# Editing a minibinder against a UspA domain-containing protein

The target was a UspA domain-containing protein from Alphaproteobacteria.

Target sequence: MAPPETKLILCPINLRHAELDYSEYEEAVAMAKRRGARLILMTVSPEFERNLNIRDVDGYWKEEMAKFLKSHPAEGVELETVVRKGSTHREIVRLAKERKVDVIVMKSANPKVQDYLLGTTASHVVAYAPCSVYVVRSYPHT

Starting binder sequence: MRRYRVRILVVPKDRKKKIVYIGFELRDAKDGELLFGFSADILRKDAPKFLVLISKKIELYLREEEE

Modelled complex:
């Protein structure tokens, strides 16, 4: 199968769990290097926070993103970070349309027995994305 | 314990007919060896259901390999 033409990759990441398994980030960085593509690393915060009085939710997640990148630099890759609020799958699809993303590289998030291969987020992104979607999952689960 | 990686590529193929290509690979996580894979063209609306069915078959395959 011939790979698609790729100039802009979107990689959504769940920063709460990224230190345990960042395989989608590794795949996205590798793809960006192979293609000379730019990479957008994205996280989506929930619409409401259970913690009280987080007045700068964007600042908090930007700092968490910066911490992840300090520990896991994407050398040789032009990288941009994006923080969005709202429904994870909707914001992923919206950003892909807005930025004319060529490939979304994502992990199956929060798998349960009934969602063996894809989590709810990945399933919706696959159904509605305007571009190619590359889903990664490891076994056994980490 | 042997580790595996599953890669699923979904590519829009015909936007008017809403057809997508789905490529699926099961690989050894350590050396990347392709153990098993297949591909199909299907209606986009069916892709999530199709992938759920594939995931069940993968789980059964992996359990049989351990027996």
């Amino acid at each position: 199968m011939a790979p698609p033409e790729t100039k802009l990759i979107l990689c959504p990441i769940n920063l709460r769990h990224a230190e345990l398994d960042y395989s989608e980030y590794e795949e996205a960085v590798a793809m960006a290097k192979r293609r000379g593509a730019r990479l957008i690393l994205m996280t989506v915060s929930p619409e409401f926070e259970r913690n009280l009085n987080i007045r700068d939710v964007d600042g908090y997640w930007k700092e968490e993103m910066a911490k992840f990148l300090k520990s896991h630099p994407a050398e040789g890759v032009e990288l941009e970070t994006v923080v969005r609020k709202g429904s994870t799958h909707r914001e992923i699809v919206r950003l892909a349309k807005e930025r004319k993303v060529d490939v979304i590289v994502m992990k199956s998030a929060n798998p349960k027995v009934q969602d063996y291969l894809l989590g709810t987020t990945a399933s919706h992104v696959v159904a509605y994305a305007p571009c190619s979607v590359y889903v990664v999952r490891s076994y056994p689960h980490t | 314990m042997r580790r595996y990686r599953v890669r699923i590529l979904v590519v829009p193929k015909d936007r008017k007919k809403k057809i997508v290509y789905i490529g699926f690979e099961l690989r050894d996580a350590k050396d990347g060896e392709l153990l098993f894979g297949f591909s199909a063209d299907i209606l986009r609306k069916d892709a999530p259901k199709f992938l759920v069915l594939i995931s069940k078959k993968i789980e059964l395959y992996l359990r049989e390999e351990e027996e």

All structures and binding outcomes here came from prediction, with nothing measured experimentally.

## The first strand and the helix

The first variant carried Arg44Val in the binder's helix, where arginine lay against target Ala127 and hydrogen-bonded to the backbone of Ala127 and Ala129. The edit was a predicted loss. The binder could no longer be placed reliably, perhaps because valine's short, nonpolar side chain cannot donate hydrogen bonds to backbone carbonyls.

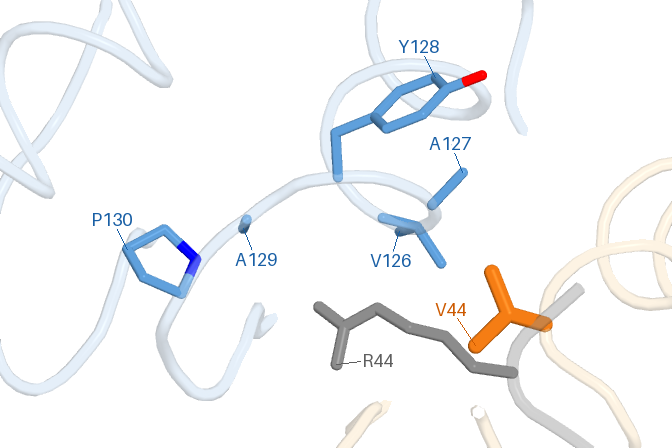
Arg44Val beside target residues Val126 to Pro130, with the old side chain in gray, the new one in orange and the target's residues in blue. Each close-up shows one of several predicted models, with close polar atoms joined by dashes; some don't hold up in repeat predictions, and the text doesn't count them.

Ile8Tyr changed a residue in the binder's first strand that touched target Leu117 and paired, backbone to backbone, with Val135. This was expected to hurt. No dependable binding arrangement emerged. Tyrosine can make the same backbone bond, so the likelier problem was fitting its large, polar-tipped ring into a hydrophobic space.

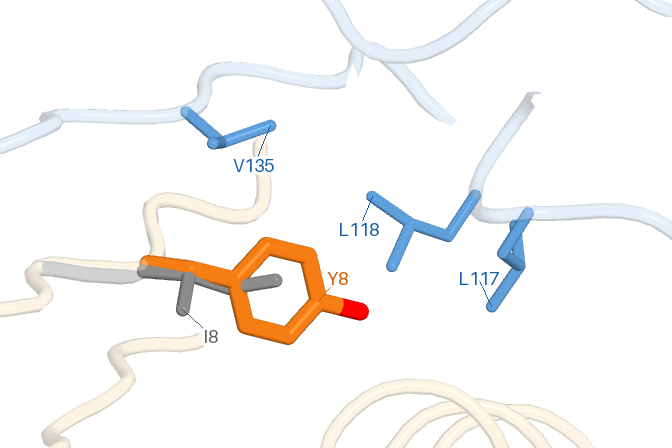
Ile8Tyr with target Leu117, Leu118 and Val135.

Binder Ile54, in the helix, had no consistent contact with the target. Ile54Glu gave a large predicted loss and left the binder's position uncertain. Direct contacts did not explain this; the isoleucine may have supported the binder's own hydrophobic core, where a charge would be costly.

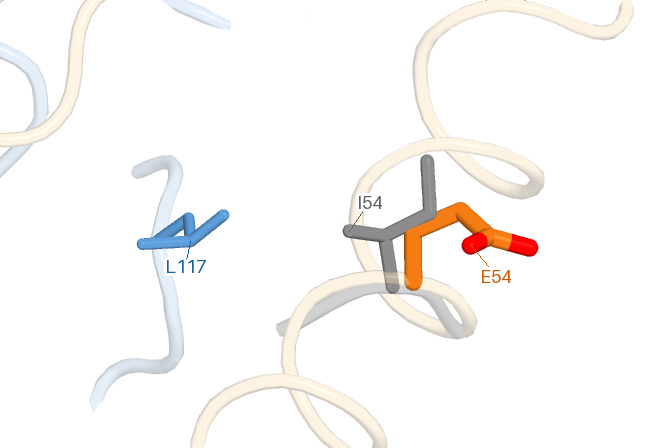
Ile54Glu with target Leu117.

Tyr4Gln removed a ring from the binder's first strand, at a residue that rested against target Tyr139 and shared a backbone hydrogen bond with it. The edit was expected to hurt badly, and the complex could not be modelled with confidence. The ring may have held this end of the strand in place in a way that flexible glutamine could not.

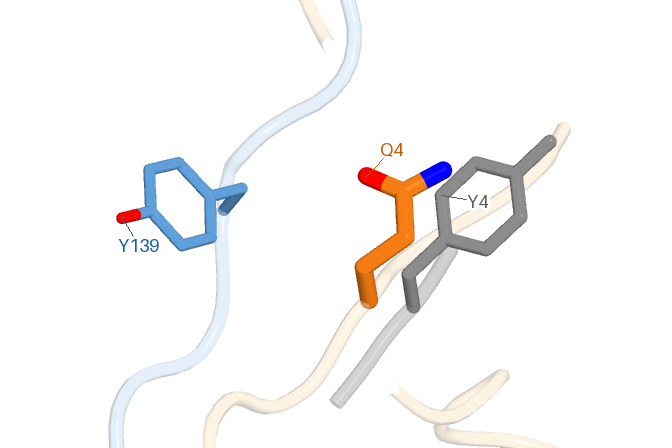
Tyr4Gln beside target Tyr139.

Further along that strand, Leu9Asn replaced a leucine touching the target's Met1 and Tyr134. A predicted loss followed, with no reliable placement of the binder. Asparagine is close to leucine in size but polar, which suggested that this patch needed hydrophobic cover.

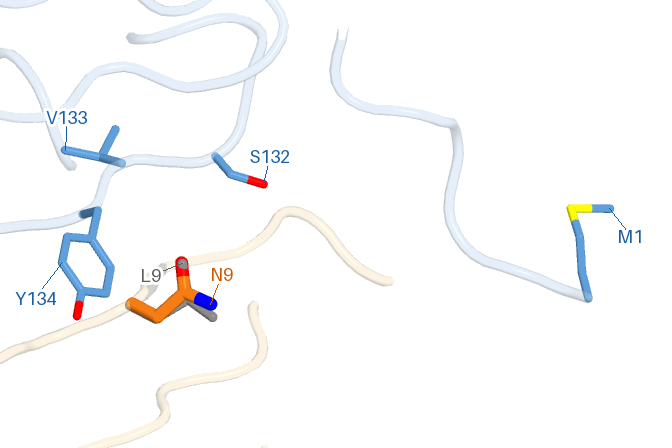
Leu9Asn with target Met1, Ser132, Val133 and Tyr134.

Glu59Thr altered a binder helix residue that only grazed target Tyr139. Predicted binding was essentially unchanged, and the starting design remained the parent sequence. Threonine brushed target Gln114 instead, and trading one marginal contact for another probably mattered little.

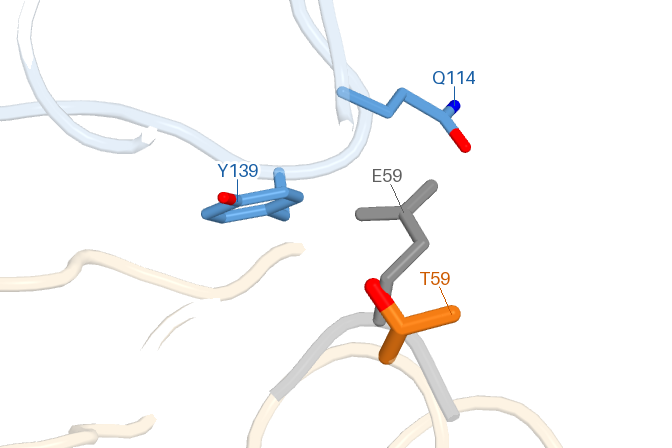
Glu59Thr with target Gln114 and Tyr139.

Arg44Gln returned to the binder arginine that bonded to the backbone of target Ala127 and Ala129. It was expected to help, and this variant became the parent sequence. Glutamine kept both bonds and the packing against Ala127, and added a bond to the backbone of target Val126. Its amide, able to donate and accept hydrogen bonds, probably suited the end of this target helix. Elsewhere, binder Pro48 gained contact with target Val126, while binder Arg5 lost its salt bridge to target Glu27.

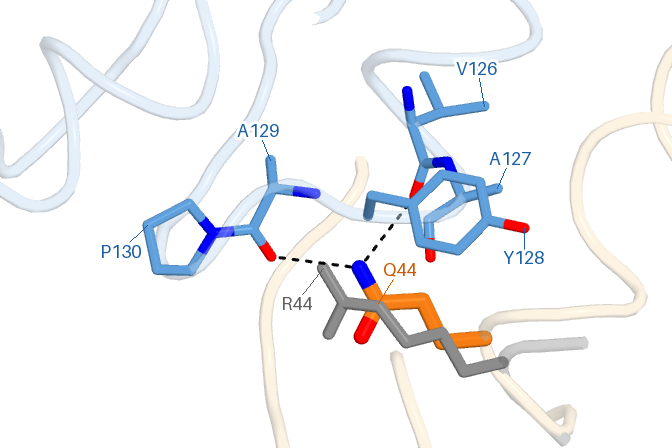
Arg44Gln beside target residues Val126 to Pro130.

## The strands and their neighbors

The next variant combined Arg7Glu, Val52Ile and Lys56Tyr. On the binder's first strand, Arg7 formed a salt bridge with target Glu27 and both touched and hydrogen-bonded to Tyr134. In its helix, Val52 grazed target Leu117, and Lys56 had no regular target partner. Together the edits were predicted to be neutral and were not kept.

Glu7 lost the salt bridge but retained both interactions with target Tyr134. Binder Ile52 reached target Tyr116, and binder Ile8 gained packing against target Val135. Either the salt bridge mattered little or the other changes offset its loss.

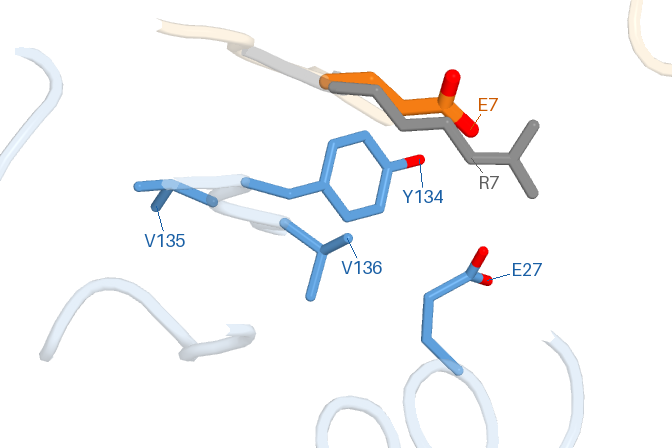
Arg7Glu with target Glu27, Tyr134, Val135 and Val136.

Val10Ile, Val52Asn and Ile58Val were also made together. Binder Val10, in the first strand, touched target Val126 and paired with the backbone of Val133. From the helix, Val52 lightly met target Leu117, and Ile58 leaned on target Tyr139. The result was a large predicted gain, and all three edits entered the parent sequence.

Ile10 kept valine's contacts and, being one carbon larger, also pressed against target Val133. Asn52 touched target Tyr116 and hydrogen-bonded to the backbone of Leu117 and Leu118, while Val58 stayed against target Tyr139. Tighter strand packing and polar anchoring of the target loop were both plausible causes, but no edit was tested alone.

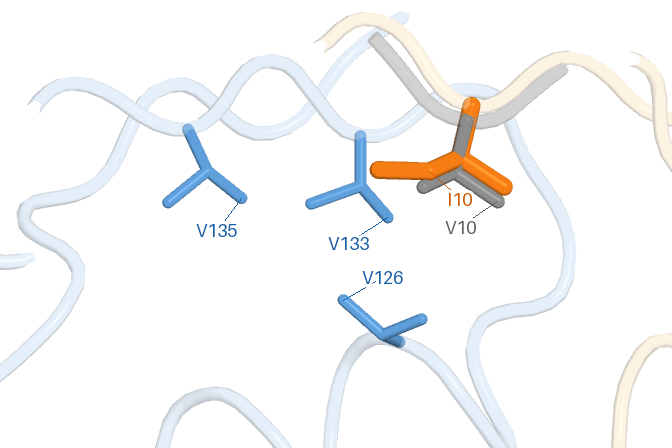
Val10Ile with target Val126, Val133 and Val135.

Tyr4Phe took the hydroxyl off the binder ring lying against target Tyr139. It made no appreciable difference to predicted binding and was not carried forward. Phenylalanine preserved both the packing and the backbone bond. Set beside Tyr4Gln, this suggested that the ring mattered and the hydroxyl was dispensable.

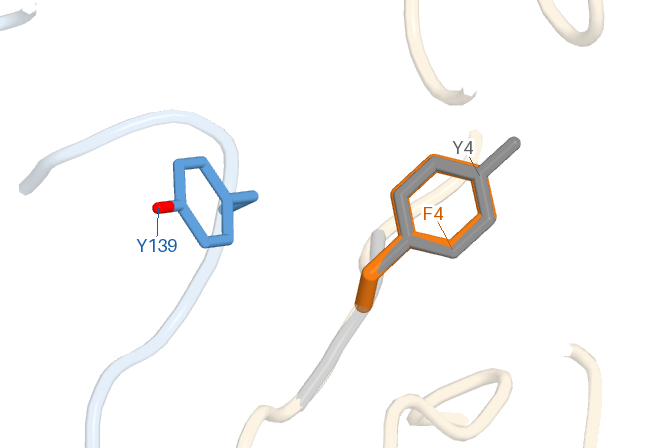
Tyr4Phe beside target Tyr139.

In the binder's second strand, Phe24Arg replaced a ring that contacted target Leu117. The predicted loss was large. Arginine sat near target Arg137, so charge repulsion probably compounded the removal of a hydrophobic contact. Other contacts disappeared too: binder Met1 with target Pro140, binder Leu9 with target Pro3, and the bond from binder Asn52 to the backbone of target Leu117.

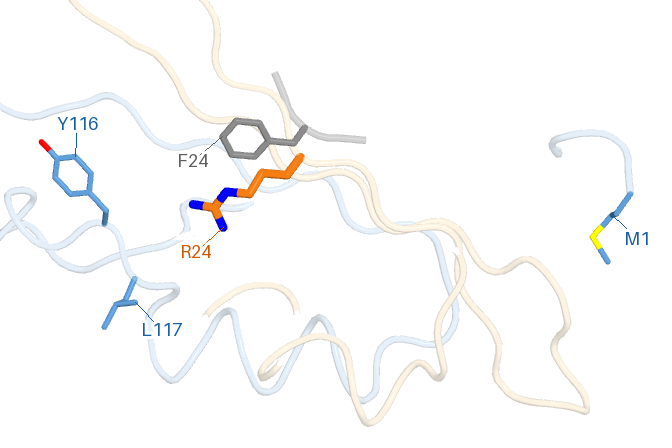
Phe24Arg with target Met1, Tyr116 and Leu117.

## The binder's helix against the target's helix and loop

Pro48Asp changed a binder helix residue nestled against target Ser123, Val126 and Ala127. It was expected to hurt substantially. Aspartate made only a hydrogen bond to Ser123. Binder Gln44 lost its packing against target Ala127 and its bond to Ala129, and binder Pro12 parted from target Ser132. A carboxylate was probably too costly to bury against this largely nonpolar patch.

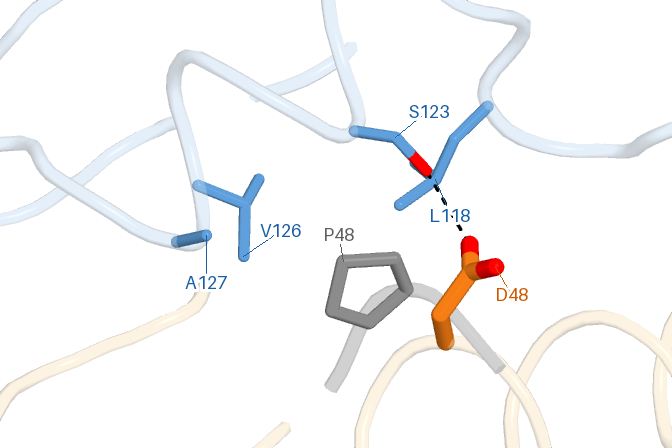
Pro48Asp with target Leu118, Ser123, Val126 and Ala127.

Gln44Phe replaced the binder amide that bonded to the backbone of target Val126, Ala127 and Ala129. This variant showed a large predicted loss. The ring touched Val126 and Ala127 but formed no hydrogen bonds, and binder Ile10, Pro12 and Pro48 lost packing against target Val133, Ser132 and Ser123, respectively. Together with the valine result, this implied that position 44 needed a hydrogen-bond donor.

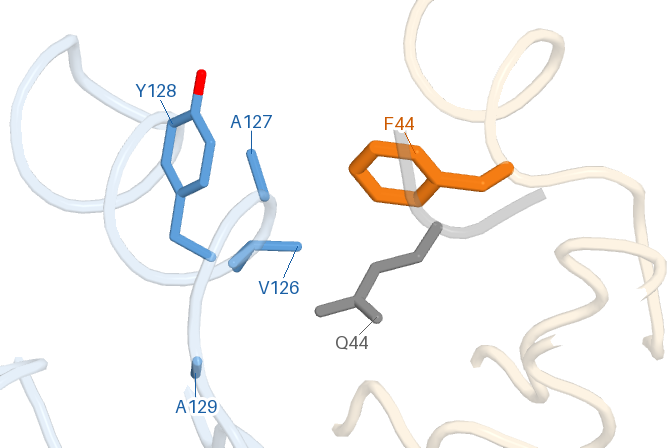
Gln44Phe beside target residues Val126 to Ala129.

Ser55Leu enlarged a small binder helix residue that touched target Leu117. It brought a predicted gain and joined the parent sequence. Leucine lay against target Leu118 instead, while binder Pro48 lost contact with target Val126. A larger hydrophobic side chain probably matched the leucines of this target loop better, and leucine's preference for helices may also have contributed.

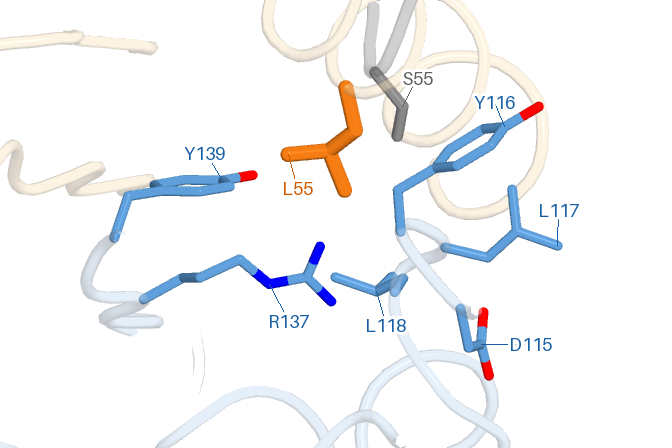
Ser55Leu with target residues Asp115 to Leu118, Arg137 and Tyr139.

Binder Pro48 now touched target Ser123 and Ala127. Pro48Val was expected neither to help nor to hurt, so proline stayed. Valine contacted target Ser123 and Val126, and binder Arg5 gained a salt bridge to target Glu26. Binder Arg7 lost its hydrogen bond to target Tyr134, and Gln44 lost the same contacts as it had with Pro48Asp. Those Gln44 changes alone therefore seemed unlikely to explain the aspartate result, leaving charge as the better explanation.

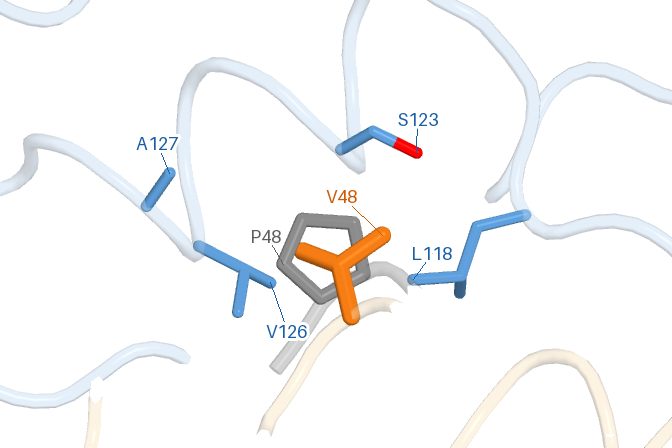
Pro48Val with target Leu118, Ser123, Val126 and Ala127.

Another variant combined Arg15Ala, Pro48Asp and Leu62Phe. Arg15, in a binder loop, hydrogen-bonded to the backbone of target Pro130. In the helix, Pro48 met target Ser123 and Ala127, and Leu62 met target Tyr139. The combination was expected to hurt greatly and was dropped.

Ala15 made no lasting contact, Asp48 touched only target Ser123, and Phe62 remained against target Tyr139. Binder Arg5 gained a salt bridge to target Glu26, while binder Glu25 lost contact with target Met1. Pro48Asp was a plausible contributor given its earlier result, but the effects of the other two edits could not be separated.

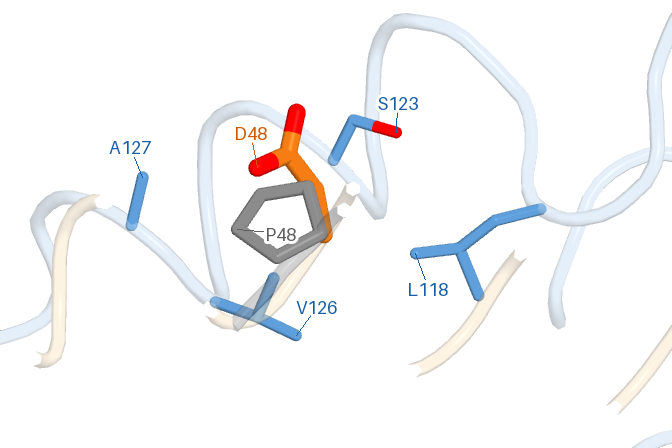
Pro48Asp, one edit in this variant, with target Leu118, Ser123, Val126 and Ala127.

## The whole interface

The best design was the parent sequence established by Ser55Leu. It carried Val10Ile, Arg44Gln, Val52Asn, Ser55Leu and Ile58Val, and showed a large predicted gain over the start, with a confidently modelled interface.

Final binder sequence: MRRYRVRILIVPKDRKKKIVYIGFELRDAKDGELLFGFSADILQKDAPKFLNLILKKVELYLREEEE

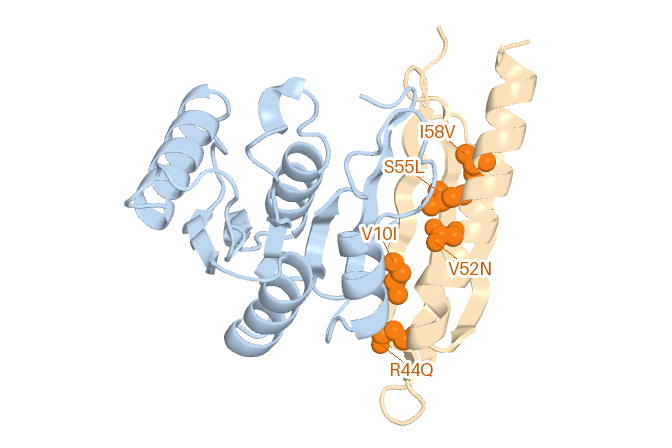
The final complex, with the target in pale blue, the binder in pale orange and side chains that differ from the start as orange spheres.

The predictions favored a binder strand whose positions 4, 6, 8 and 10 paired with the backbone of target Tyr139, Arg137, Val135 and Val133. Along it, they preferred an aromatic ring at 4 and aliphatic side chains at 8, 9 and 10. On the binder's helix, they favored glutamine at 44 to bond with the target backbone around Ala127, compact nonpolar proline or valine at 48, and leucine at 55 against target Leu118. Binder Asn52, which retained its bond to the backbone of target Leu118, was favored as part of a set with Ile10 and Val58.

The choices to avoid, by the same predictions, were valine or phenylalanine at binder position 44, tyrosine at 8, and polar amides at 4 or 9. Each variant that put a charge in place of a nonpolar binder residue, at 24, 48 or 54, gave a large predicted loss, even where that residue had no consistent contact with the target.